The target is a bacterial maturase, or possibly one domain of it.

Target sequence: MRWSDKAFAEFKRRVRKLTGRSWGVSMEYRFEKLAEYLRGWVGYFGISEYYRPIPEIDHWLRRRVRMCYLKRWRWCRTKVRELVKLGTNLRLAISIGLSRKGPYRLAKTLATQSGMTNKWLKDQGLLSVKELWVNIHYPATAR

Starting minibinder sequence: QDFEETFNVFKEEFEKKFEEIAEDEDEEDKEEDLKFLEELKKDFAEMMGEEFGPEEAEEFKEMYERLLRKYRAR

Here is the predicted structure of the unmutated complex.
């Protein structure tokens, strides 16, 4: 990690707040607020190449967002239906529906990730910390 | 691949769950797990009715009841 421990701890605190499963906003509004924070944070701490983000930041961010979707799908049948629609294998999707695990544990599973892919999350409006940083340092050629 | 595949996957996964419950030594956990499975049966029976029709929903419920009876006979 290139960022100070204190700066990274604050980043995680704010992202947890914006991806809290008890925060009852639309995903569209959540992505809007995440975008505002992520742009501001990368714009402040990401100006120097010294503060290059590591891949684990985006991995963790995506897991938080996947958790939000799983929490919003209240019924087990909804989880199965939505994951199959997104391309998850039927047996894997049904295993999610039968699981007693909470949404944060489910968000890490192959079943969830095979449906809610990195591309799909991007298409829904989730920004990448890495892409934001690359845009600052390598505009025009990074796109 | 629609009804028959979906039905068989549910049957296999519920069979696994009943076997797991039967092997559990904690009677309180078993009771809670069985209550959870009953809720899932109701929820997935509704899904089967919505996706395939009322006859398919009844076949699903009958499959669950057969698995439950097999579990209770142990």
């Amino acid at each position: 990690m290139r960022w100070s421990d204190k700066a990274f701890a604050e980043f995680k605190r704010r992202v947890r707040k914006l991806t809290g499963r008890s925060w009852g906003v639309s995903m569209e509004y959540r992505f809007e607020k995440l975008a505002e924070y992520l742009r501001g944070w990368v714009g402040y701490f990401g100006i120097s190449e010294y503060y290059r983000p590591i891949p684990e930041i985006d991995h963790w961010l995506r897991r938080r967002v996947r958790m939000c979707y799983l929490k919003r799908w209240r019924w087990c049948r909804t989880k199965v239906r939505e994951l199959v629609k997104l391309g998850t294998n039927l047996r894997l999707a049904i295993s999610i529906g039968l699981s007693r695990k909470g949404p944060y544990r489910l968000a890490k599973t192959l079943a969830t990730q095979s449906g809610m892919t990195n591309k799909w999350l991007k298409d829904q409006g989730l920004l990448s910390v890495k892409e934001l940083w690359v845009n600052i340092h390598y505009p025009a050629t990074a796109r | 691949q629609d009804f028959e595949e979906t039905f068989n996957v549910f049957k296999e996964e519920f069979e696994k769950k009943f076997e797991e419950i039967a092997e559990d030594e904690d009677e309180e956990d078993k009771e809670e797990d069985l209550k959870f499975l009953e809720e899932l049966k109701k929820d997935f029976a509704e899904m089967m009715g919505e996706e395939f029709g009322p006859e398919e929903a009844e076949e699903f419920k009958e499959m669950y009841e057969r698995l439950l009876r097999k579990y209770r006979a142990r």

All structures and outcomes here are computed, with each effect judged by comparing predicted interfaces rather than by experiment.

The first variant, E46I, scores far above the starting design in the model. Glu46, on the binder's second helix, forms a salt bridge with target Arg77, whereas Ile46 packs against that same arginine. An arginine has a stretch of hydrocarbon beneath its charged tip, which a branched nonpolar side chain can cover. Since binder Asp43 already pairs with the charge of Arg77, packing may be worth more here than another acid. E46I is kept, and this becomes the best design so far.

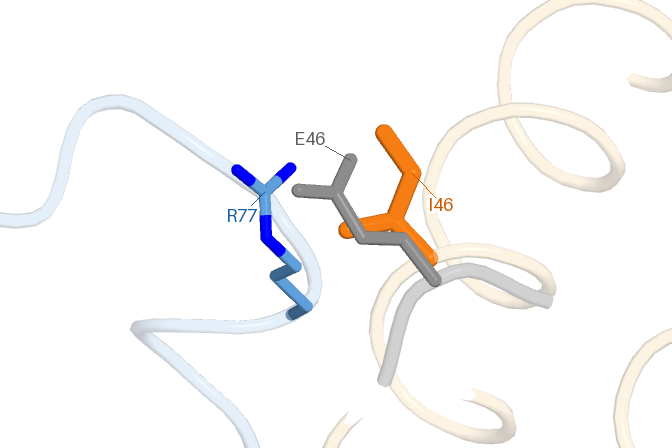
E46I beside target Arg77, with the old side chain in gray, the new one in orange and target residues in blue. Only one of the repeated predictions is pictured each time, with dashes for its possible hydrogen bonds; the text goes by what most predictions agree on, which may be fewer bonds.

D33W, made on that design, is predicted to be very harmful. Asp33, also on the second helix, makes a salt bridge with Arg100 in a target loop. Tryptophan removes the charge and adds a large ring, and the model can no longer place the binder with confidence. Either the lost pairing or the added bulk could be responsible, and the change is dropped.

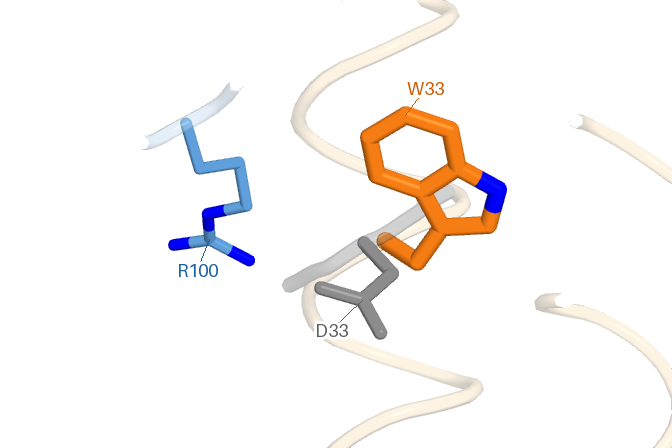
D33W near target Arg100, with the variant laid onto the earlier design's pose.

With D33A at the same position, the binder is again far less likely to bind, by the model. No reliable pose emerges. Alanine is too small to crowd anything, so the likelier common cause is loss of the acid facing target Arg100, at least in this sequence. Asp33 stays.

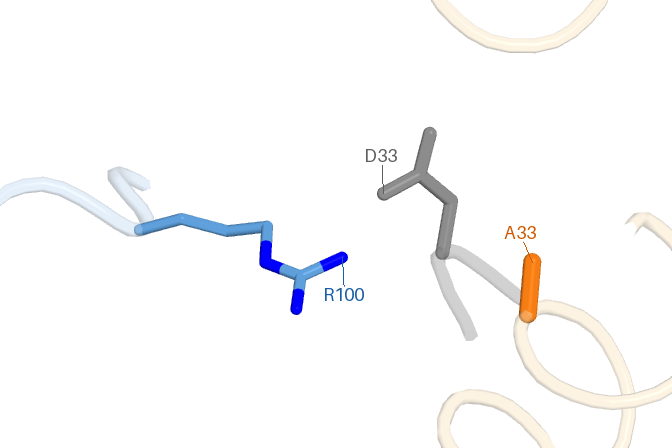
D33A and target Arg100, shown with the variant superimposed on the earlier pose.

Predicted affinity decreases sharply with E51D. Binder Glu51 sits on the second helix and, alongside Glu50, forms a salt bridge with target Arg81. Aspartate keeps the charge but is one carbon shorter and less favorable in a helix. Reach or helix stability may therefore matter, though the variant's placement is too uncertain to tell which. It is set aside.

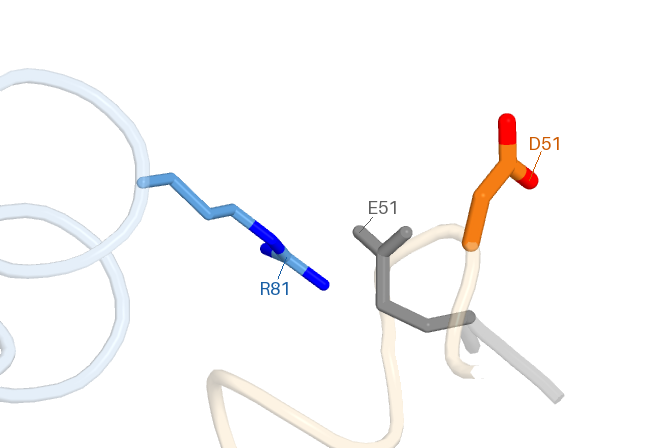
E51D next to target Arg81, with the variant overlaid on the earlier design's pose.

F10L+D33A is a much poorer predicted binder than the best design so far. It shrinks Phe10, which packs against target Ile94 from the binder's first helix, and removes the Asp33 salt bridge to target Arg100. The model finds no dependable binding arrangement. D33A alone already has this effect, so the variant says little about Leu10, and neither change is retained.

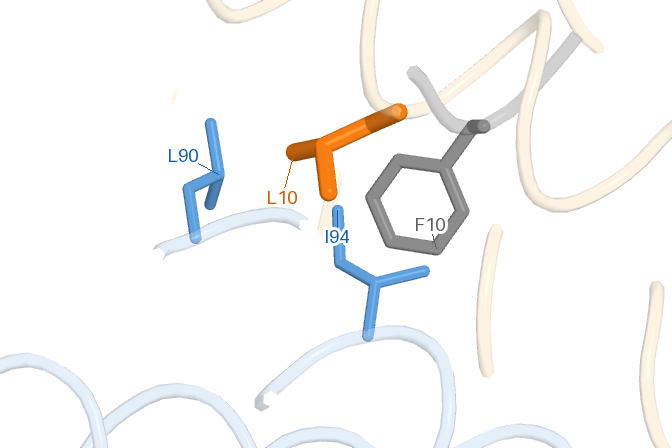
F10L near target Leu90 and Ile94, with the variant placed on the earlier pose.

E12D+E62R is predicted to be harmless, scoring about level with the best design so far. On the first helix, Asp12 preserves the salt bridge that Glu12 makes with target Arg91, so a shorter acid appears to be tolerated here. Position 62, on the third helix, has no lasting target contact as either glutamate or arginine. Binder Met47 picks up packing against target Val80, but with no overall gain, the pair is not carried forward.

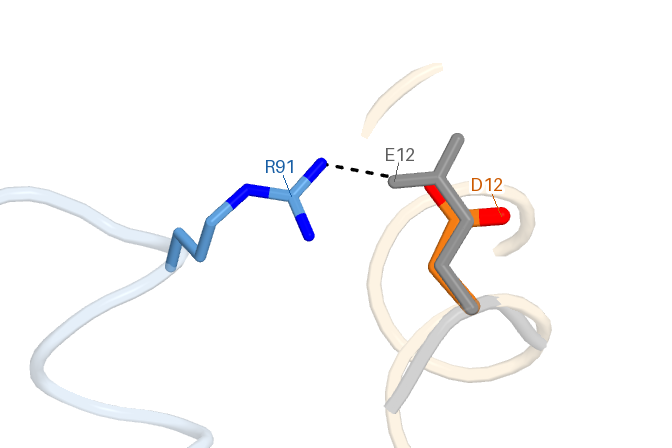
E12D beside target Arg91.

F10E scores far below the best design so far in the prediction. It replaces the ring that rests on target Ile94 with a carboxylate, leaving no trustworthy pose. A charge is costly to bury against a nonpolar side chain, which plausibly explains the result even with target Arg91 in the neighborhood. Phe10 remains.

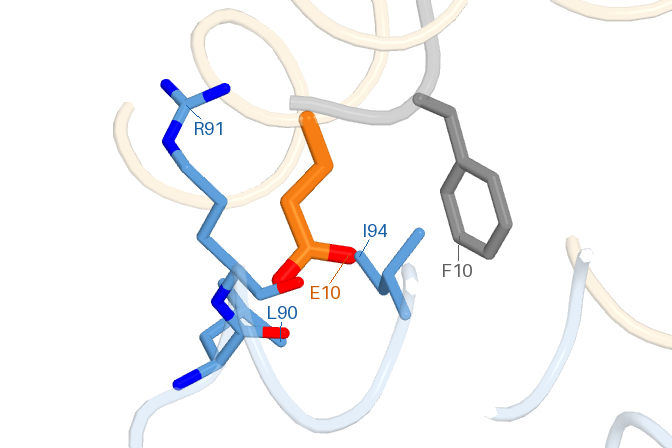
F10E among target Leu90, Arg91 and Ile94, with the variant laid over the earlier pose.

L40D decreases predicted affinity. Leu40, on the second helix, packs against target Cys76 and Leu98. Asp40 still touches both and adds a salt bridge to target Arg100, while binder Asp43 gains packing on target Trp75 and Cys76. However, Asp33 loses its own bridge to Arg100, and binder Glu5 and Glu13 lose contact with target Leu90 and Leu98, respectively. The new ion pair thus seems only to replace an existing one, at the price of putting a charge on a nonpolar patch. The change is discarded.

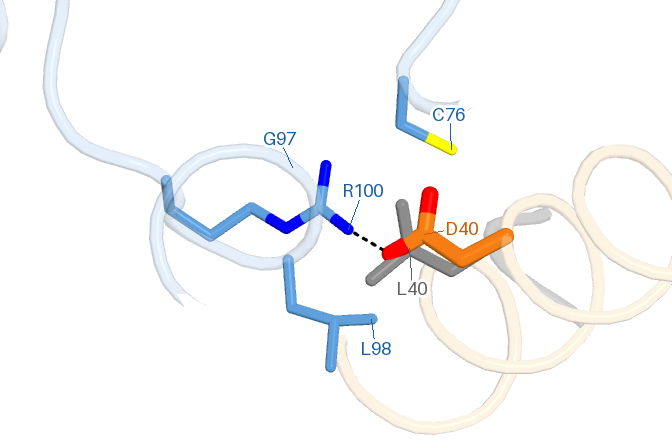
L40D with target Cys76, Gly97, Leu98 and Arg100.

The model finds E32R more likely to bind than the best design so far. Position 32 lies on the second helix and only grazes target Arg100, whichever residue it holds. Binder Met47 gains packing on target Val80, but that also happens in E12D+E62R without benefit. The contacts do not explain this result, which puts a positive charge near another. One possibility is that arginine eases repulsion within this very acidic part of the binder. E32R joins E46I in the best design so far.

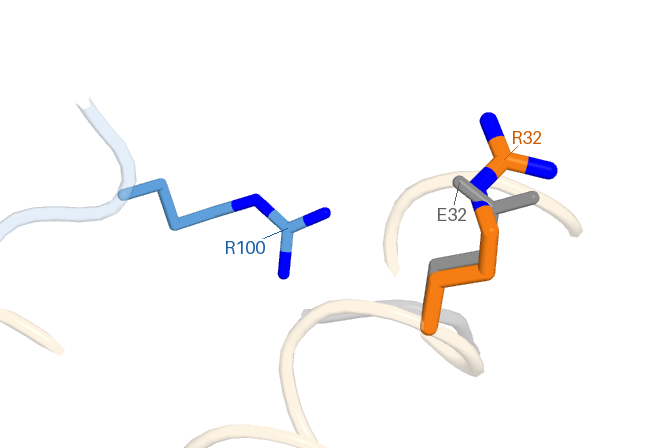
E32R near target Arg100.

V9F, built on this new design, is predicted to be strongly harmful. Val9 on the first helix packs against target Arg91 and Ile94, and with phenylalanine there the binder has no well-defined placement. Both residues are nonpolar, so the likely problem is fitting a large ring into a space suited to a compact side chain. Val9 is retained.

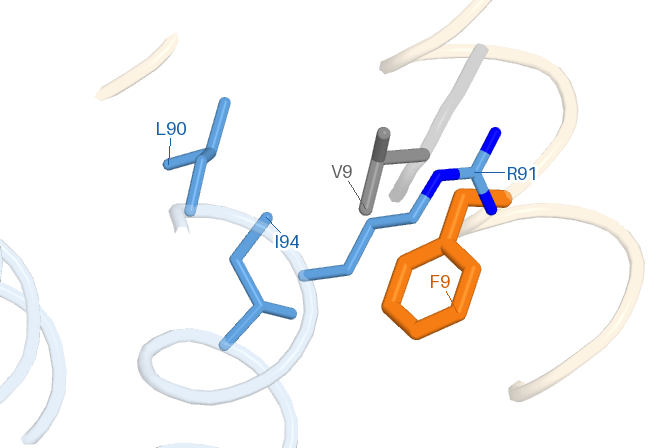
V9F against target Leu90, Arg91 and Ile94.

F44Y also makes a far poorer predicted binder. From the second helix, Phe44 nestles among target Cys76, Arg77, Val80, Gly97 and Leu98. Tyrosine adds only a hydroxyl, yet the model loses confidence in the pose. This suggests a snug pocket with no room, or no hydrogen-bond partner, for a polar tip on the ring. Phe44 stays.

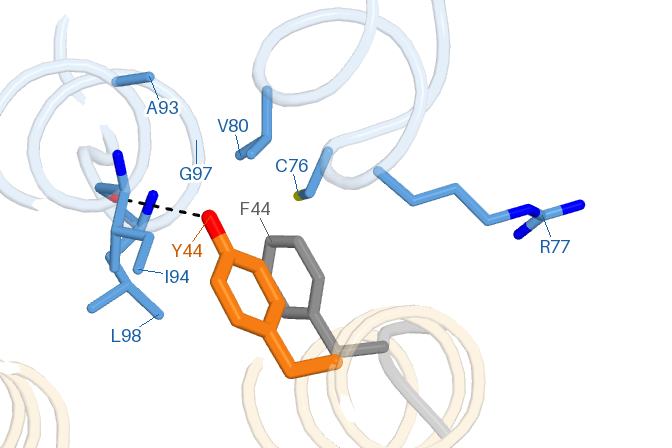
F44Y surrounded by target Cys76, Arg77, Val80, Ala93, Ile94, Gly97 and Leu98.

E51D, now tried with Arg32 present, once more scores far below the best design so far in the model. The Glu51 salt bridge to target Arg81 again gives way to an uncertain complex. The same result in both backgrounds strengthens the inference that charge alone is not enough at this position, and glutamate is kept.

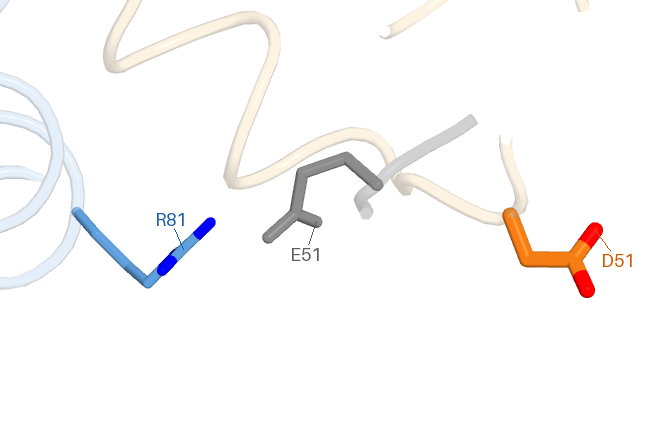
E51D and target Arg81, with the variant superimposed on the earlier design's pose.

With E13V, predicted affinity decreases steeply. Glu13 on the first helix both forms a salt bridge with target Arg91 and packs against target Ile94 and Leu98. Valine keeps the packing but cannot make the bridge. The helix's other contacts shift too: binder Thr6 and Val9 now meet target Leu90, Glu5 leaves it, and Val9 leaves Ile94. Binder Asp29 gains a bridge to target Arg100 and binder Lys16 no longer sits close to the like charge of Arg91, but these do not compensate. Glu13 probably helps hold the first helix in position, and it is left in place.

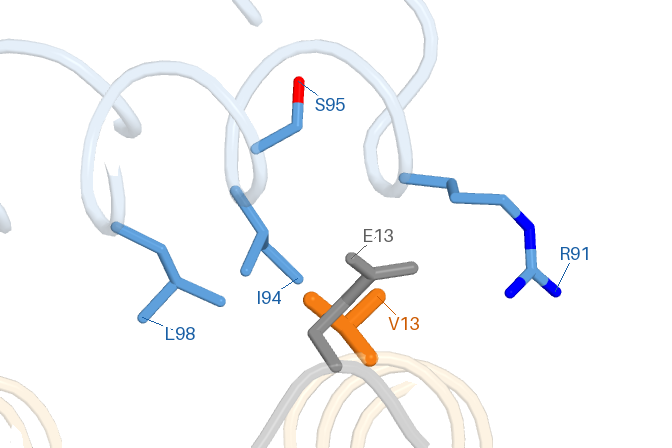
E13V beside target Arg91, Ile94, Ser95 and Leu98.

F10L on its own is predicted to be harmful. Leu10 still packs against target Ile94, as Phe10 does. Elsewhere, binder Phe44 loses its packing on target Cys76 and Arg77, while binder Asp43 gains a hydrogen bond to the Cys76 backbone. The larger ring may help support the way both helices sit on the target. Leucine at least preserves a pose, unlike glutamate, but it is not adopted.

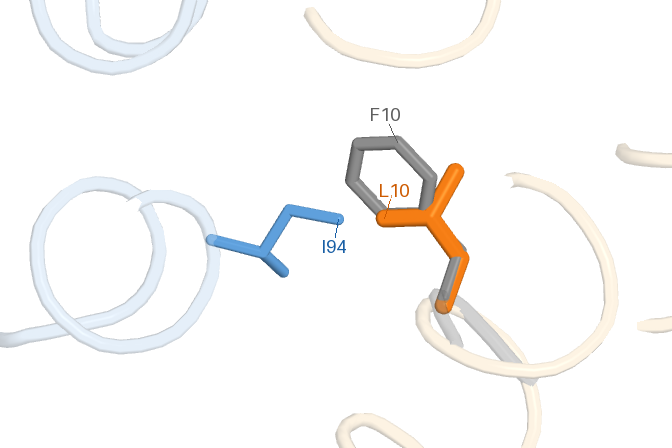
F10L against target Ile94.

D33A+E62R is a better predicted binder than the best design so far. Ala33 gives up the salt bridge and only brushes target Arg100, but binder Asp29 now pairs with that arginine. Arg62, like Glu62, makes no steady target contact. D33A is very harmful in the earlier background, which lacks both Arg32 and Arg62, so its effect seems to depend on the surrounding sequence. Asp29 may stand in for Asp33 here, although neither change can be credited separately. Both are carried forward.

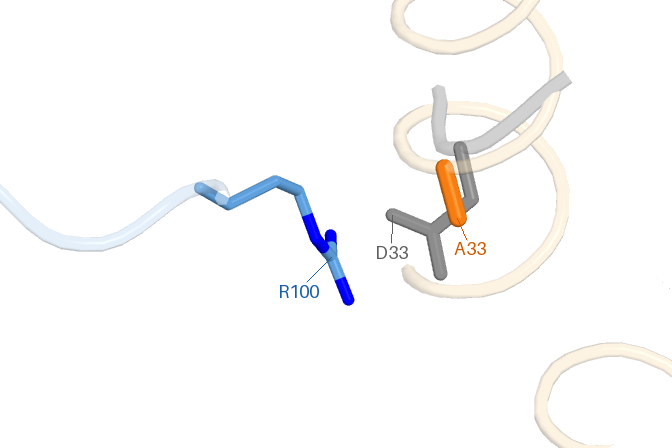
D33A near target Arg100.

T6V+L40Q is less likely to bind than this updated design, by the model. On the first helix, Thr6 lightly touches target Leu90, and Val6 lightly touches Ile94 as well. On the second, Gln40 keeps the contact Leu40 has with target Cys76 but loses Leu98. Binder Val9, Glu13 and Ala33 gain packing on target Leu90, Arg91 and Arg100, respectively, while binder Glu5, Phe14 and Phe44 lose it on target Leu90, Leu98 and Val80. A polar residue at position 40 is a plausible cause, as with L40D, but T6V may contribute. Neither is kept.

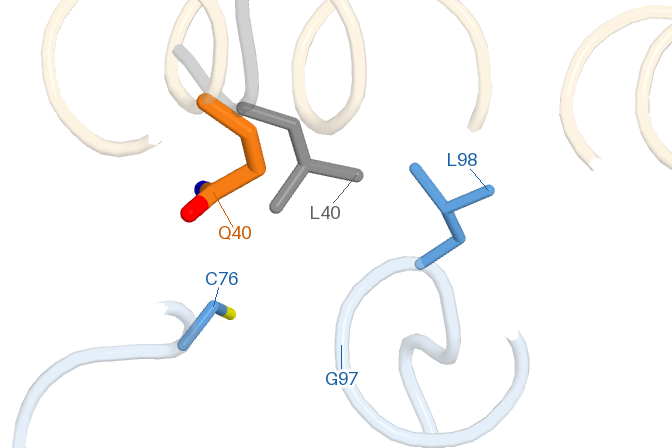
L40Q with target Cys76, Gly97 and Leu98.

The best design overall is E32R+D33A+E46I+E62R, which has a confidently predicted interface and scores far above the starting design.

Final sequence: QDFEETFNVFKEEFEKKFEEIAEDEDEEDKERALKFLEELKKDFAIMMGEEFGPEEAEEFKRMYERLLRKYRAR

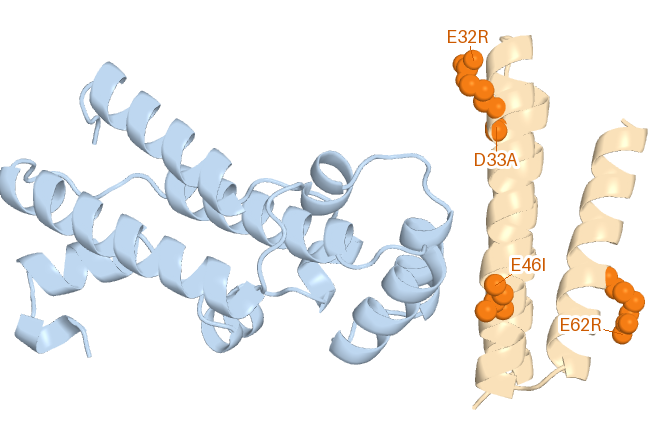
The final complex, with the target in pale blue, the binder in pale orange and side chains that differ from the start as orange spheres.

The predictions favor a binder that covers the target's nonpolar patch around Cys76, Val80, Ile94 and Leu98 with closely fitted side chains. That means phenylalanine at binder positions 10 and 44, leucine at 40 and a compact valine at 9. Phe14 and Phe36 add packing in the final model, though neither is varied here.

Around that patch, the model favors acids that can reach the target's arginines: Glu13 for Arg91, Glu51 for Arg81, and an aspartate for Arg100, supplied by Asp29 in the final design. Binder Asp43, also untested, pairs with target Arg77 and hydrogen-bonds to the nearby backbone. Not every position facing an arginine needs an acid, since isoleucine at 46 is strongly preferred and arginine at 32 is predicted to help.

The changes to avoid, by these predictions, are polar groups at binder positions 10, 40 and 44, a smaller side chain at 10, a bulky ring at 9, a shorter acid at 51 and loss of the acid at 13. Replacing Asp33 is favored only with alanine in the design that also carries Arg32 and Arg62, so it needs rechecking in any other background.